User: A histidine lies among the helices of my target, a PhoU domain-containing protein from Agathobaculum, facing a 64-residue minibinder.

Target: HMQNIFSRMEEFRQAELAFSPAAKRELRAMCDAVGEALEMTVEGYVTRSVSVSRSVEPLEEVVDTLKERLKSRHIERLSSNECTMQTGIPFLDIVHDLEKICDHCSNIAIYTIQLGEGAEEFDTHAYAKKEYKSTTQFAEKLRFYQQKYLTQIGVQPGEA

Starting binder: NKKKKKKKKKKKFKKEIKEALKLIKKFRKKLKKDEDNDWFDTDDFEKRFKKAKNVLEKQLKEPQ

Predicted starting complex, target first:
């Protein structure tokens, strides 16, 4: 009786926290991308590396794309009854929190770049992002991270 | 002037770190609650997020 009770309690917990195989692959890809953004942000600041810090913005854009695709696919799964509201709510909360971590990483990386380039005006945060996003270097890094992470969820770089 | 502008930007920078730390701690709690979660290698991700958390916390304590 006690083992049956524990087994049923564990089944209940697994059912409440279980994600579909597709959702699990999506969360893994997003966790990997955000983990890399975190690591580059920390390394860039600690070593005062402008080069490392410049990779964070392209990756953050890919994380943004992952967020939008994961949210869209999750809604499709809800409308097809592939998951419950309880699993759906935690999924979107996790995706949101991960994207917000990455957004803060990008802001930290921009500060690191401005320190390394001797920029005295930090009020141009949006302007610095816009200027960098127009460079060939940004486009190459963006394509690299699209290929690295979007393909993990079955999205081709040209489809983004 | 220049000193006030630099202090204001440093304050904004520290705010970004504090917000990131808040979210990292929240996410790490979710990883620990889902010990049987197989949607990623929880040991690997926990180590990565903990390492980043420790470095960012150190940055908050250092004068800059």
């Amino acid at each position: 009786h006690m083992q049956n009770i524990f087994s049923r309690m564990e089944e209940f917990r697994q059912a409440e926290l279980a994600f579909s195989p597709a959702a699990k692959r999506e969360l893994r890809a997003m966790c990997d991308a955000v983990g890399e953004a975190l690591e580059m942000t920390v390394e860039g600041y600690v070593t005062r590396s402008v080069s490392v810090s410049r990779s964070v913005e392209p990756l953050e854009e890919v994380v943004d794309t992952l967020k939008e695709r994961l949210k869209s696919r999750h809604i499709e799964r809800l409308s097809s009854n592939e998951c419950t509201m309880q699993t759906g709510i935690p999924f979107l909360d996790i995706v949101h929190d991960l994207e917000k971590i990455c957004d803060h990483c990008s802001n930290i990386a921009i500060y690191t770049i401005q320190l390394g380039e001797g920029a005295e005006e930090f009020d141009t945060h949006a302007y610095a992002k816009k200027e960098y996003k127009s460079t060939t270097q940004f486009a190459e890094k963006l394509r690299f991270y699209q290929q690295k992470y979007l393909t993990q969820i079955g999205v081709q770089p040209g489809e983004a | 002037n220049k000193k006030k502008k630099k202090k204001k930007k440093k304050k904004k920078f520290k705010k970004e770190i504090k917000e990131a730390l808040k979210l990292i701690k929240k996410f790490r709690k979710k990883l620990k609650k889902d010990e049987d979660n197989d949607w990623f290698d929880t040991d690997d991700f926990e180590k990565r997020f903990k390492k980043a958390k420790n470095v960012l916390e150190k940055q908050l304590k250092e004068p800059q």

How do they fit together?

Model: That histidine is the target's H104. The binder's first helix runs past it and along target I108, I101 and D97. A loop reaches target F19 and K24, and the second helix follows the target from C31 to Y45. All structures and binding effects here are computed, not measured. Each mutant is compared with the incumbent, the best design so far.

User: Rank W39K against the starting design. Which is predicted to bind more strongly?

Model: W39, in the binder's loop, rests against target F19, K24 and L27. The starting design is predicted to bind more strongly. Lysine keeps only F19, and binder F40 loses target R28. The broad ring probably seats the loop in a way a thin, charged chain cannot.

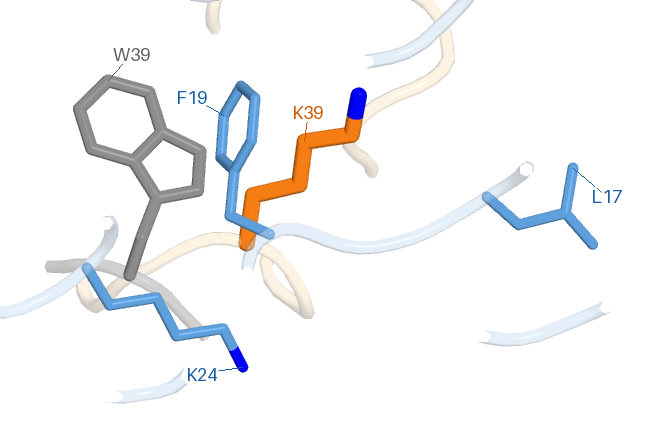
W39K near target F19 and K24, with the old side chain gray, the new one orange and target residues blue. These views use one predicted model apiece and draw its polar contacts as dashes; the text follows the consensus of the predictions, so the two can differ.

User: Does R48Q reduce binding?

Model: R48, on the second helix, forms salt bridges with target D32 and E39 and lies over G35. Yes, the replacement reduces predicted binding. Glutamine hydrogen-bonds to E39 and the G35 backbone, but neutral bonds seem a poor substitute for a positive charge between acidic residues.

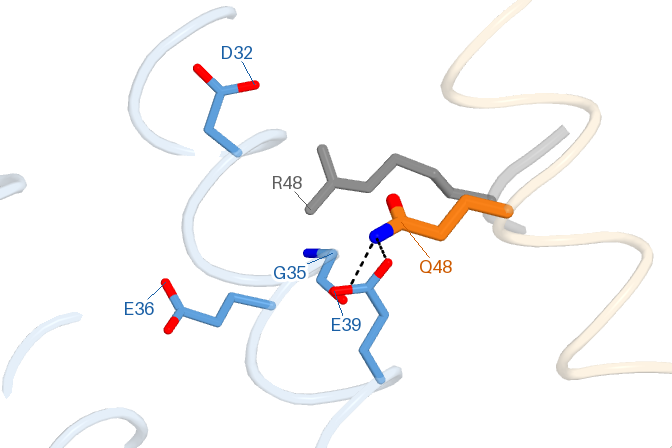
R48Q with target D32, G35, E36 and E39.

User: Would F49Q with A52W strengthen the grip?

Model: Both sit on the second helix and touch target L38, with F49 also reaching L98. No, the predicted grip weakens. W52 spreads over target G35, L38, E39 and V42, but Q49 has no steady contact, and binder F40 and F45 lose contacts too. Lost hydrophobic packing or added bulk could be responsible.

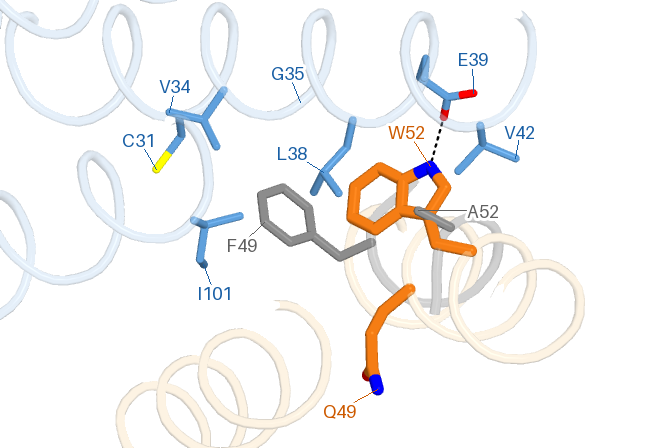
F49Q and A52W with target residues including G35, L38, E39 and V42.

User: Evaluate the effect of E16L with I24F on affinity.

Model: On the first helix, E16 hydrogen-bonds to target H104 and N107 and touches I108, while I24 nestles against target L38 and I101. Predicted affinity falls sharply. The mutant has no reliable modelled placement, so its contacts cannot be read. Leucine cannot make those hydrogen bonds and phenylalanine may crowd its site, but neither can be singled out.

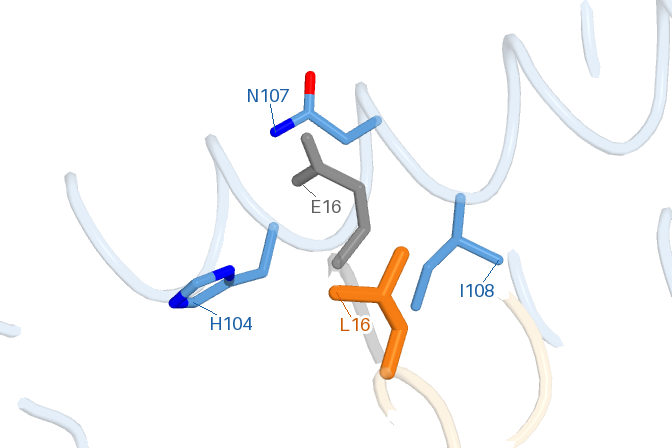
E16L with target H104, N107 and I108.

User: If the K9I mutant were made, would it lose grip?

Model: K9, early in the first helix, lies against target E121 and F122 and pairs with D123. No, its predicted grip stays about the same, so the incumbent stands. Isoleucine turns to target Y111 and L115, and that nonpolar contact may offset the missing salt bridge.

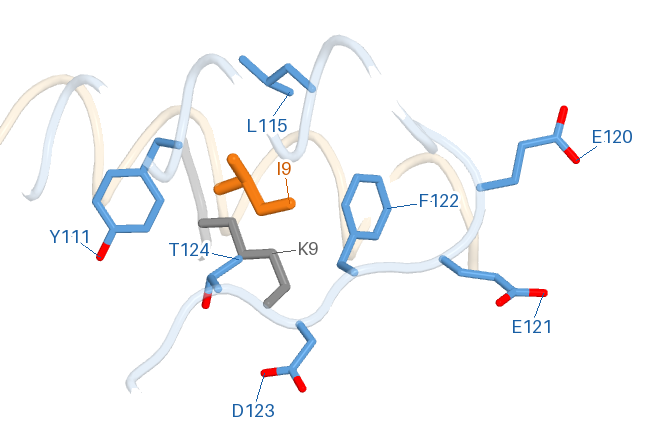
K9I with target residues including Y111, L115, F122 and D123.

User: How does K9R look for binding?

Model: It replaces the same lysine beside target E121, F122 and D123. It looks promising: predicted binding improves, and this mutant becomes the incumbent. Arginine only brushes target Y111, Q114, A119, E120 and F122, so the contacts do not explain the gain.

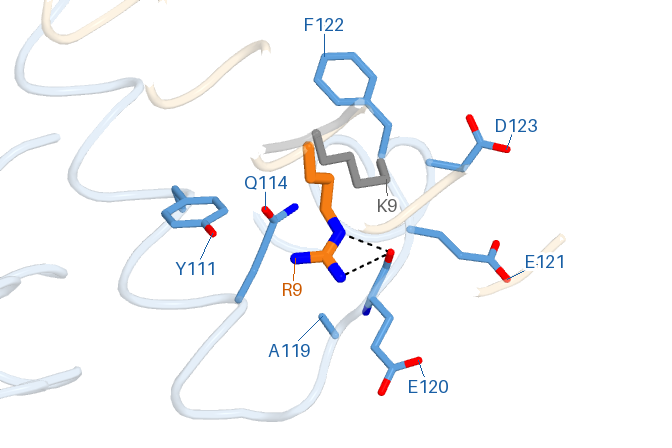
K9R with target residues including Y111, Q114, A119, E120 and F122.

User: Which ranks higher, F27L with F49Q or the incumbent?

Model: F27, on the first helix, meets target C31 and L98, while F49 covers target V34, G35, L38 and L98. The incumbent is predicted to bind more strongly. L27 still finds target I94, L98 and I101, but Q49 hardly reaches L38. Both mutants carrying F49Q do worse, which suggests this hydrophobic patch dislikes a polar amide, though neither isolates it.

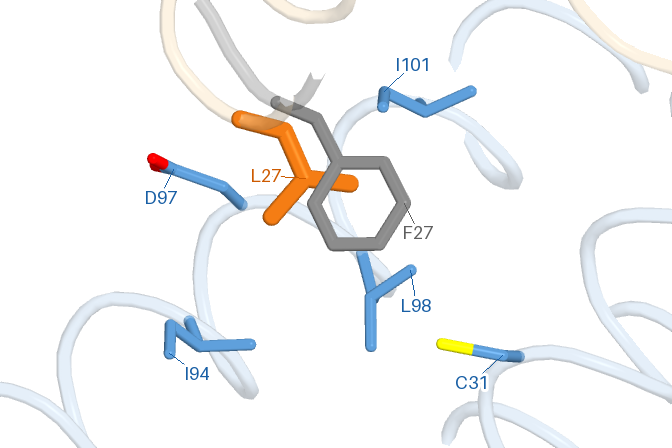
F27L with target C31, I94, D97, L98 and I101.

User: Does K26R with D41E reduce binding?

Model: K26, on the first helix, forms a salt bridge with target D97, and D41 in the loop grazes target R28. No, predicted binding holds, and the incumbent stays. R26 keeps the bridge and E41 remains marginal, as might be expected when both charges are preserved.

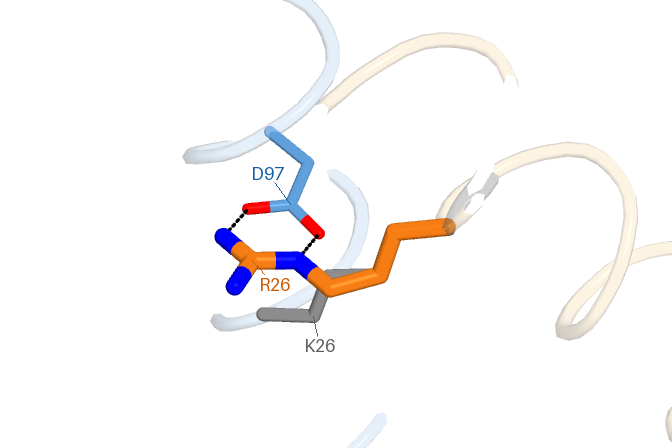
K26R with target D97.

User: Would D41E with L56M strengthen the grip?

Model: D41 has only that faint contact with target R28, and L56, on the second helix, leans on target V42. No, predicted binding stays roughly where it was, so neither is kept. E41 has no steady partner, while methionine still meets V42, apparently supplying similar nonpolar surface.

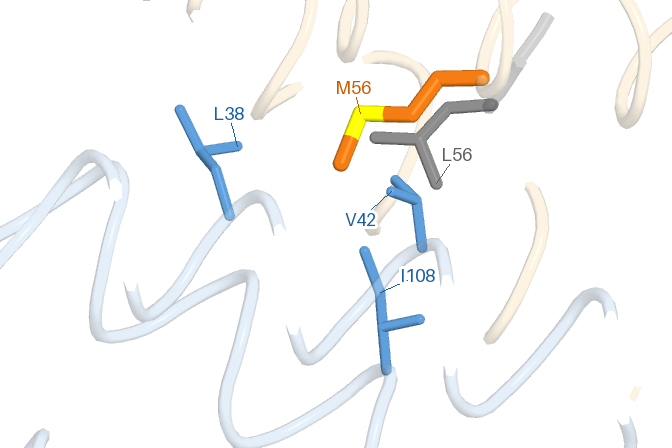
L56M with target L38, V42 and I108.

User: What is the effect of E16K on affinity?

Model: E16 is the binder's hydrogen-bonding partner for target H104 and N107. Predicted affinity decreases. Lysine only skims those residues, and binder I17 loses target I108. The site likely prefers a side chain that can accept hydrogen bonds, which lysine cannot.

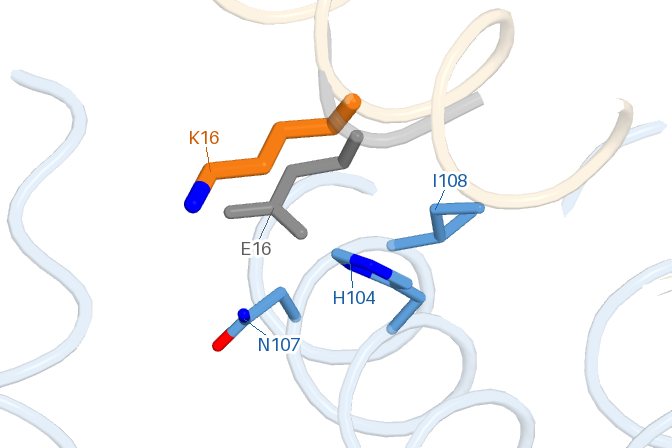
E16K with target H104, N107 and I108.

User: Would a mutant with F27W and Q64E lose grip?

Model: F27 sits against target C31 and L98, and the binder's terminal Q64 hydrogen-bonds to target Y45. Yes, its grip is expected to loosen. The binder shifts, with W27 lying on target D93, I94 and D97 and hydrogen-bonding to D97, while E64 has no stable contact. Tryptophan may be too large for the old spot, but the lost Y45 bond could also matter.

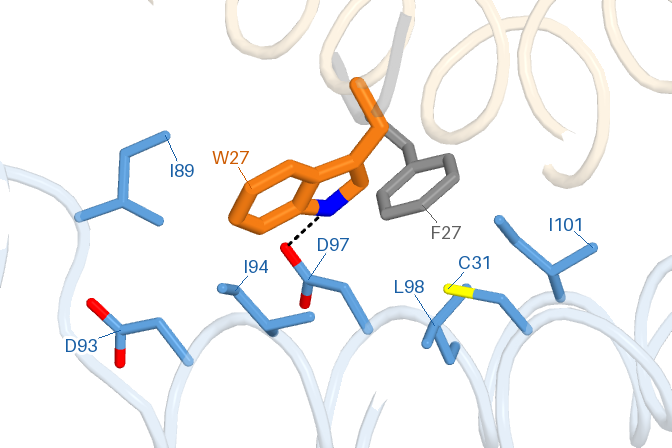
F27W with target residues including C31, D93, I94, D97 and L98.

User: How does E16N with Q59I look?

Model: E16 bonds to target H104 and N107, and Q59, late in the second helix, rests on target Y45. Predicted binding improves, and both replacements join K9R in the incumbent. N16 preserves the hydrogen bonds without a charge, I59 stays on Y45, and binder E62 now touches and hydrogen-bonds to that tyrosine. A shorter polar group at 16 or a more hydrophobic partner for the ring may help, but the credit cannot be divided.

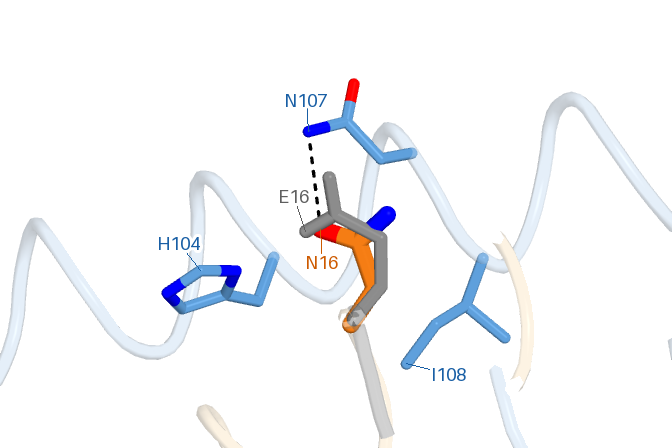
E16N with target H104, N107 and I108.

User: Rank F13L with V55I against the incumbent.

Model: F13, on the first helix, touches target Y45, I108 and Y111, and V55, on the second, touches target V42. They look equivalent in the predictions, so the incumbent remains. L13 gives up Y45 but holds the others, and I55 keeps V42. Staying hydrophobic may be enough at both positions.

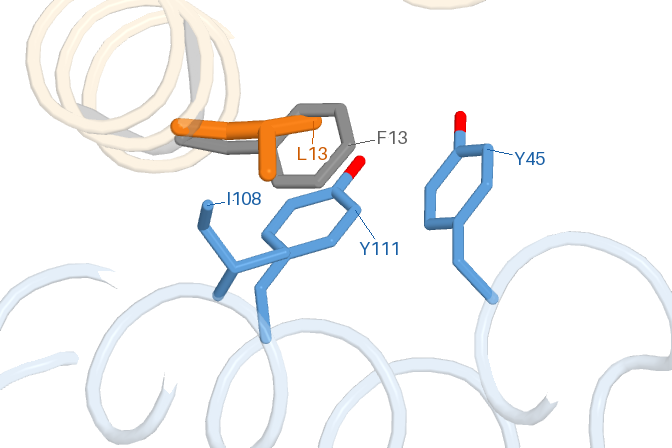
F13L with target Y45, I108 and Y111.

User: Does F13W reduce binding?

Model: This replaces the same ring against target Y45, I108 and Y111. No, predicted binding holds, with no change of incumbent. Tryptophan keeps those partners, although binder E62 lets go of Y45. The site seems to accommodate hydrophobic side chains of quite different sizes.

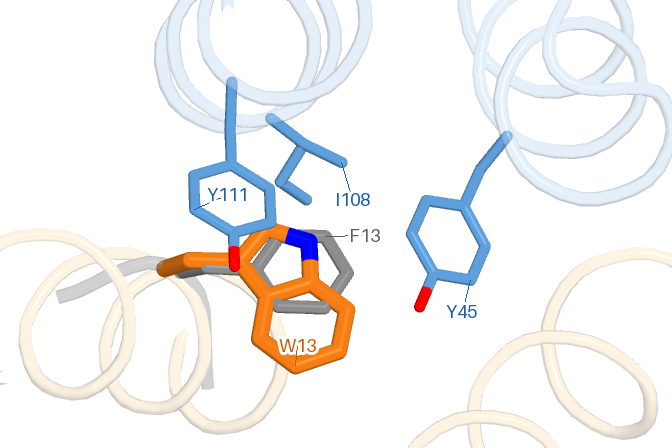
F13W with target Y45, I108 and Y111.

User: Would I17L with A52E tighten the grip?

Model: I17, on the first helix, contacts target I108, and A52 contacts target L38. No, the modelled grip is about the same, and neither is carried forward. L17 only grazes I108, while E52 lies along target L38, E39 and V42. Its added packing may offset having a negative charge close to E39.

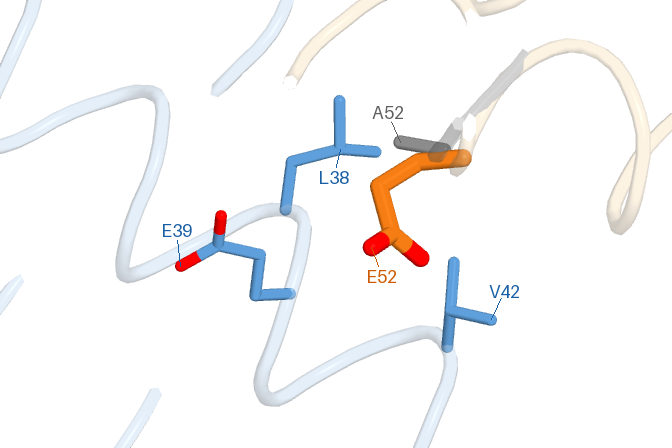
A52E with target L38, E39 and V42.

User: Evaluate F27V for affinity.

Model: In the incumbent, F27 packs against target C31, I94 and L98. There is no discernible effect on predicted affinity, so phenylalanine stays. Valine touches target D97 and L98, and binder L31 picks up I94, perhaps compensating. The ring therefore appears dispensable here, which adds to the suspicion that F49Q drives the loss in its pairing with F27L.

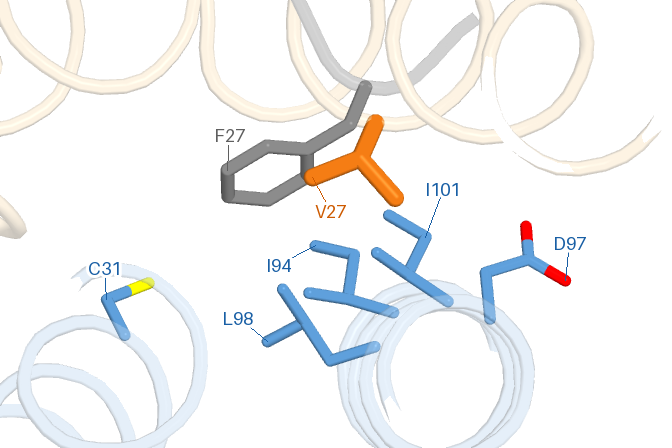
F27V with target C31, I94, D97, L98 and I101.

User: If A20D were made, would it lose grip?

Model: A20, midway along the first helix, sits just within reach of target I101 and H104. Yes, its predicted grip loosens greatly. Aspartate presses against both and hydrogen-bonds to H104, but binder N16 loses its own bond to that histidine and binder I24 loses I101. Burying a charge in a tight, partly hydrophobic space probably costs much more than the new bond returns.

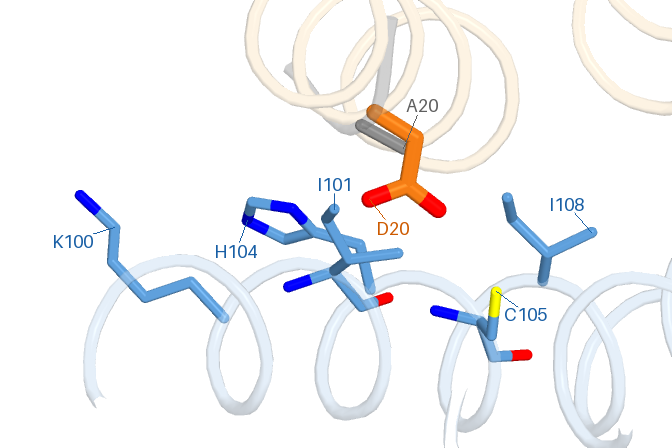
A20D with target K100, I101, H104, C105 and I108.

User: How does K2H with L56P look?

Model: K2, at the start of the binder, touches target E120, and L56 rests on target V42. It looks very poor, with a large drop in predicted binding. The binder shifts, H2 scarcely meets E120, P56 has no lasting contact, and binder R48 loses its salt bridge to target D32. Proline plausibly disrupts the second helix, though its effect is not separated from that of K2H.

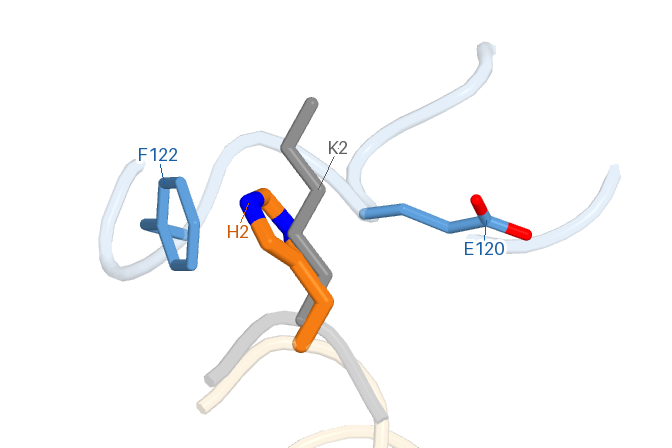
K2H with target E120 and F122.

User: Which design is best overall, and what does this target want from a binder?

Model: The best carries K9R, E16N and Q59I, and is predicted to bind far better than the start, with a confidently modelled interface.

Final binder: NKKKKKKKRKKKFKKNIKEALKLIKKFRKKLKKDEDNDWFDTDDFEKRFKKAKNVLEKILKEPQ

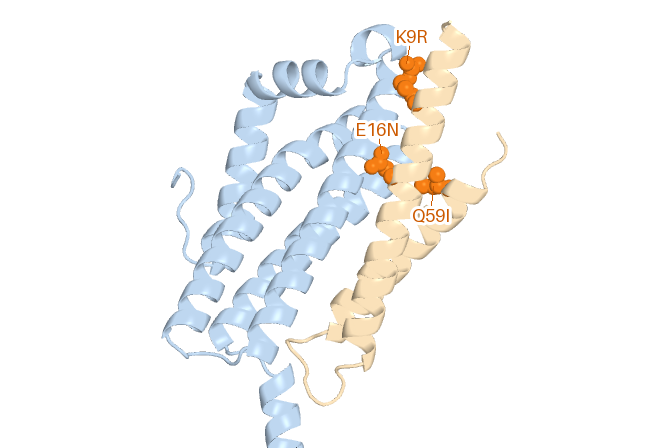
The final complex, with the target pale blue, the binder pale orange and side chains that differ from the start as orange spheres.

The predictions favor a hydrophobic core running along both binder helices. Binder I24 and F49 cover target L38, with I24 also reaching I101 and F49 reaching L98. W39 seats the loop on target F19 and L27, while V55, L56 and I59 line target V42 and Y45. Size is more flexible at binder position 13, which accepts leucine or tryptophan, and at 27, which accepts valine.

Around that core, they favor positive side chains facing the target's acids: binder R48 between D32 and E39, lysine or arginine at 26 beside D97, and R9, which pairs with D123 in the final model. Near target H104 and N107, they favor a hydrogen-bond acceptor such as asparagine at binder position 16 and a small, uncharged residue at 20.

They argue against aspartate at binder position 20, lysine at 16 or 39, and neutralizing R48 with glutamine. On evidence from paired replacements only, they also discourage glutamine at 49, tryptophan at 27, E16L combined with I24F, and proline within the second helix.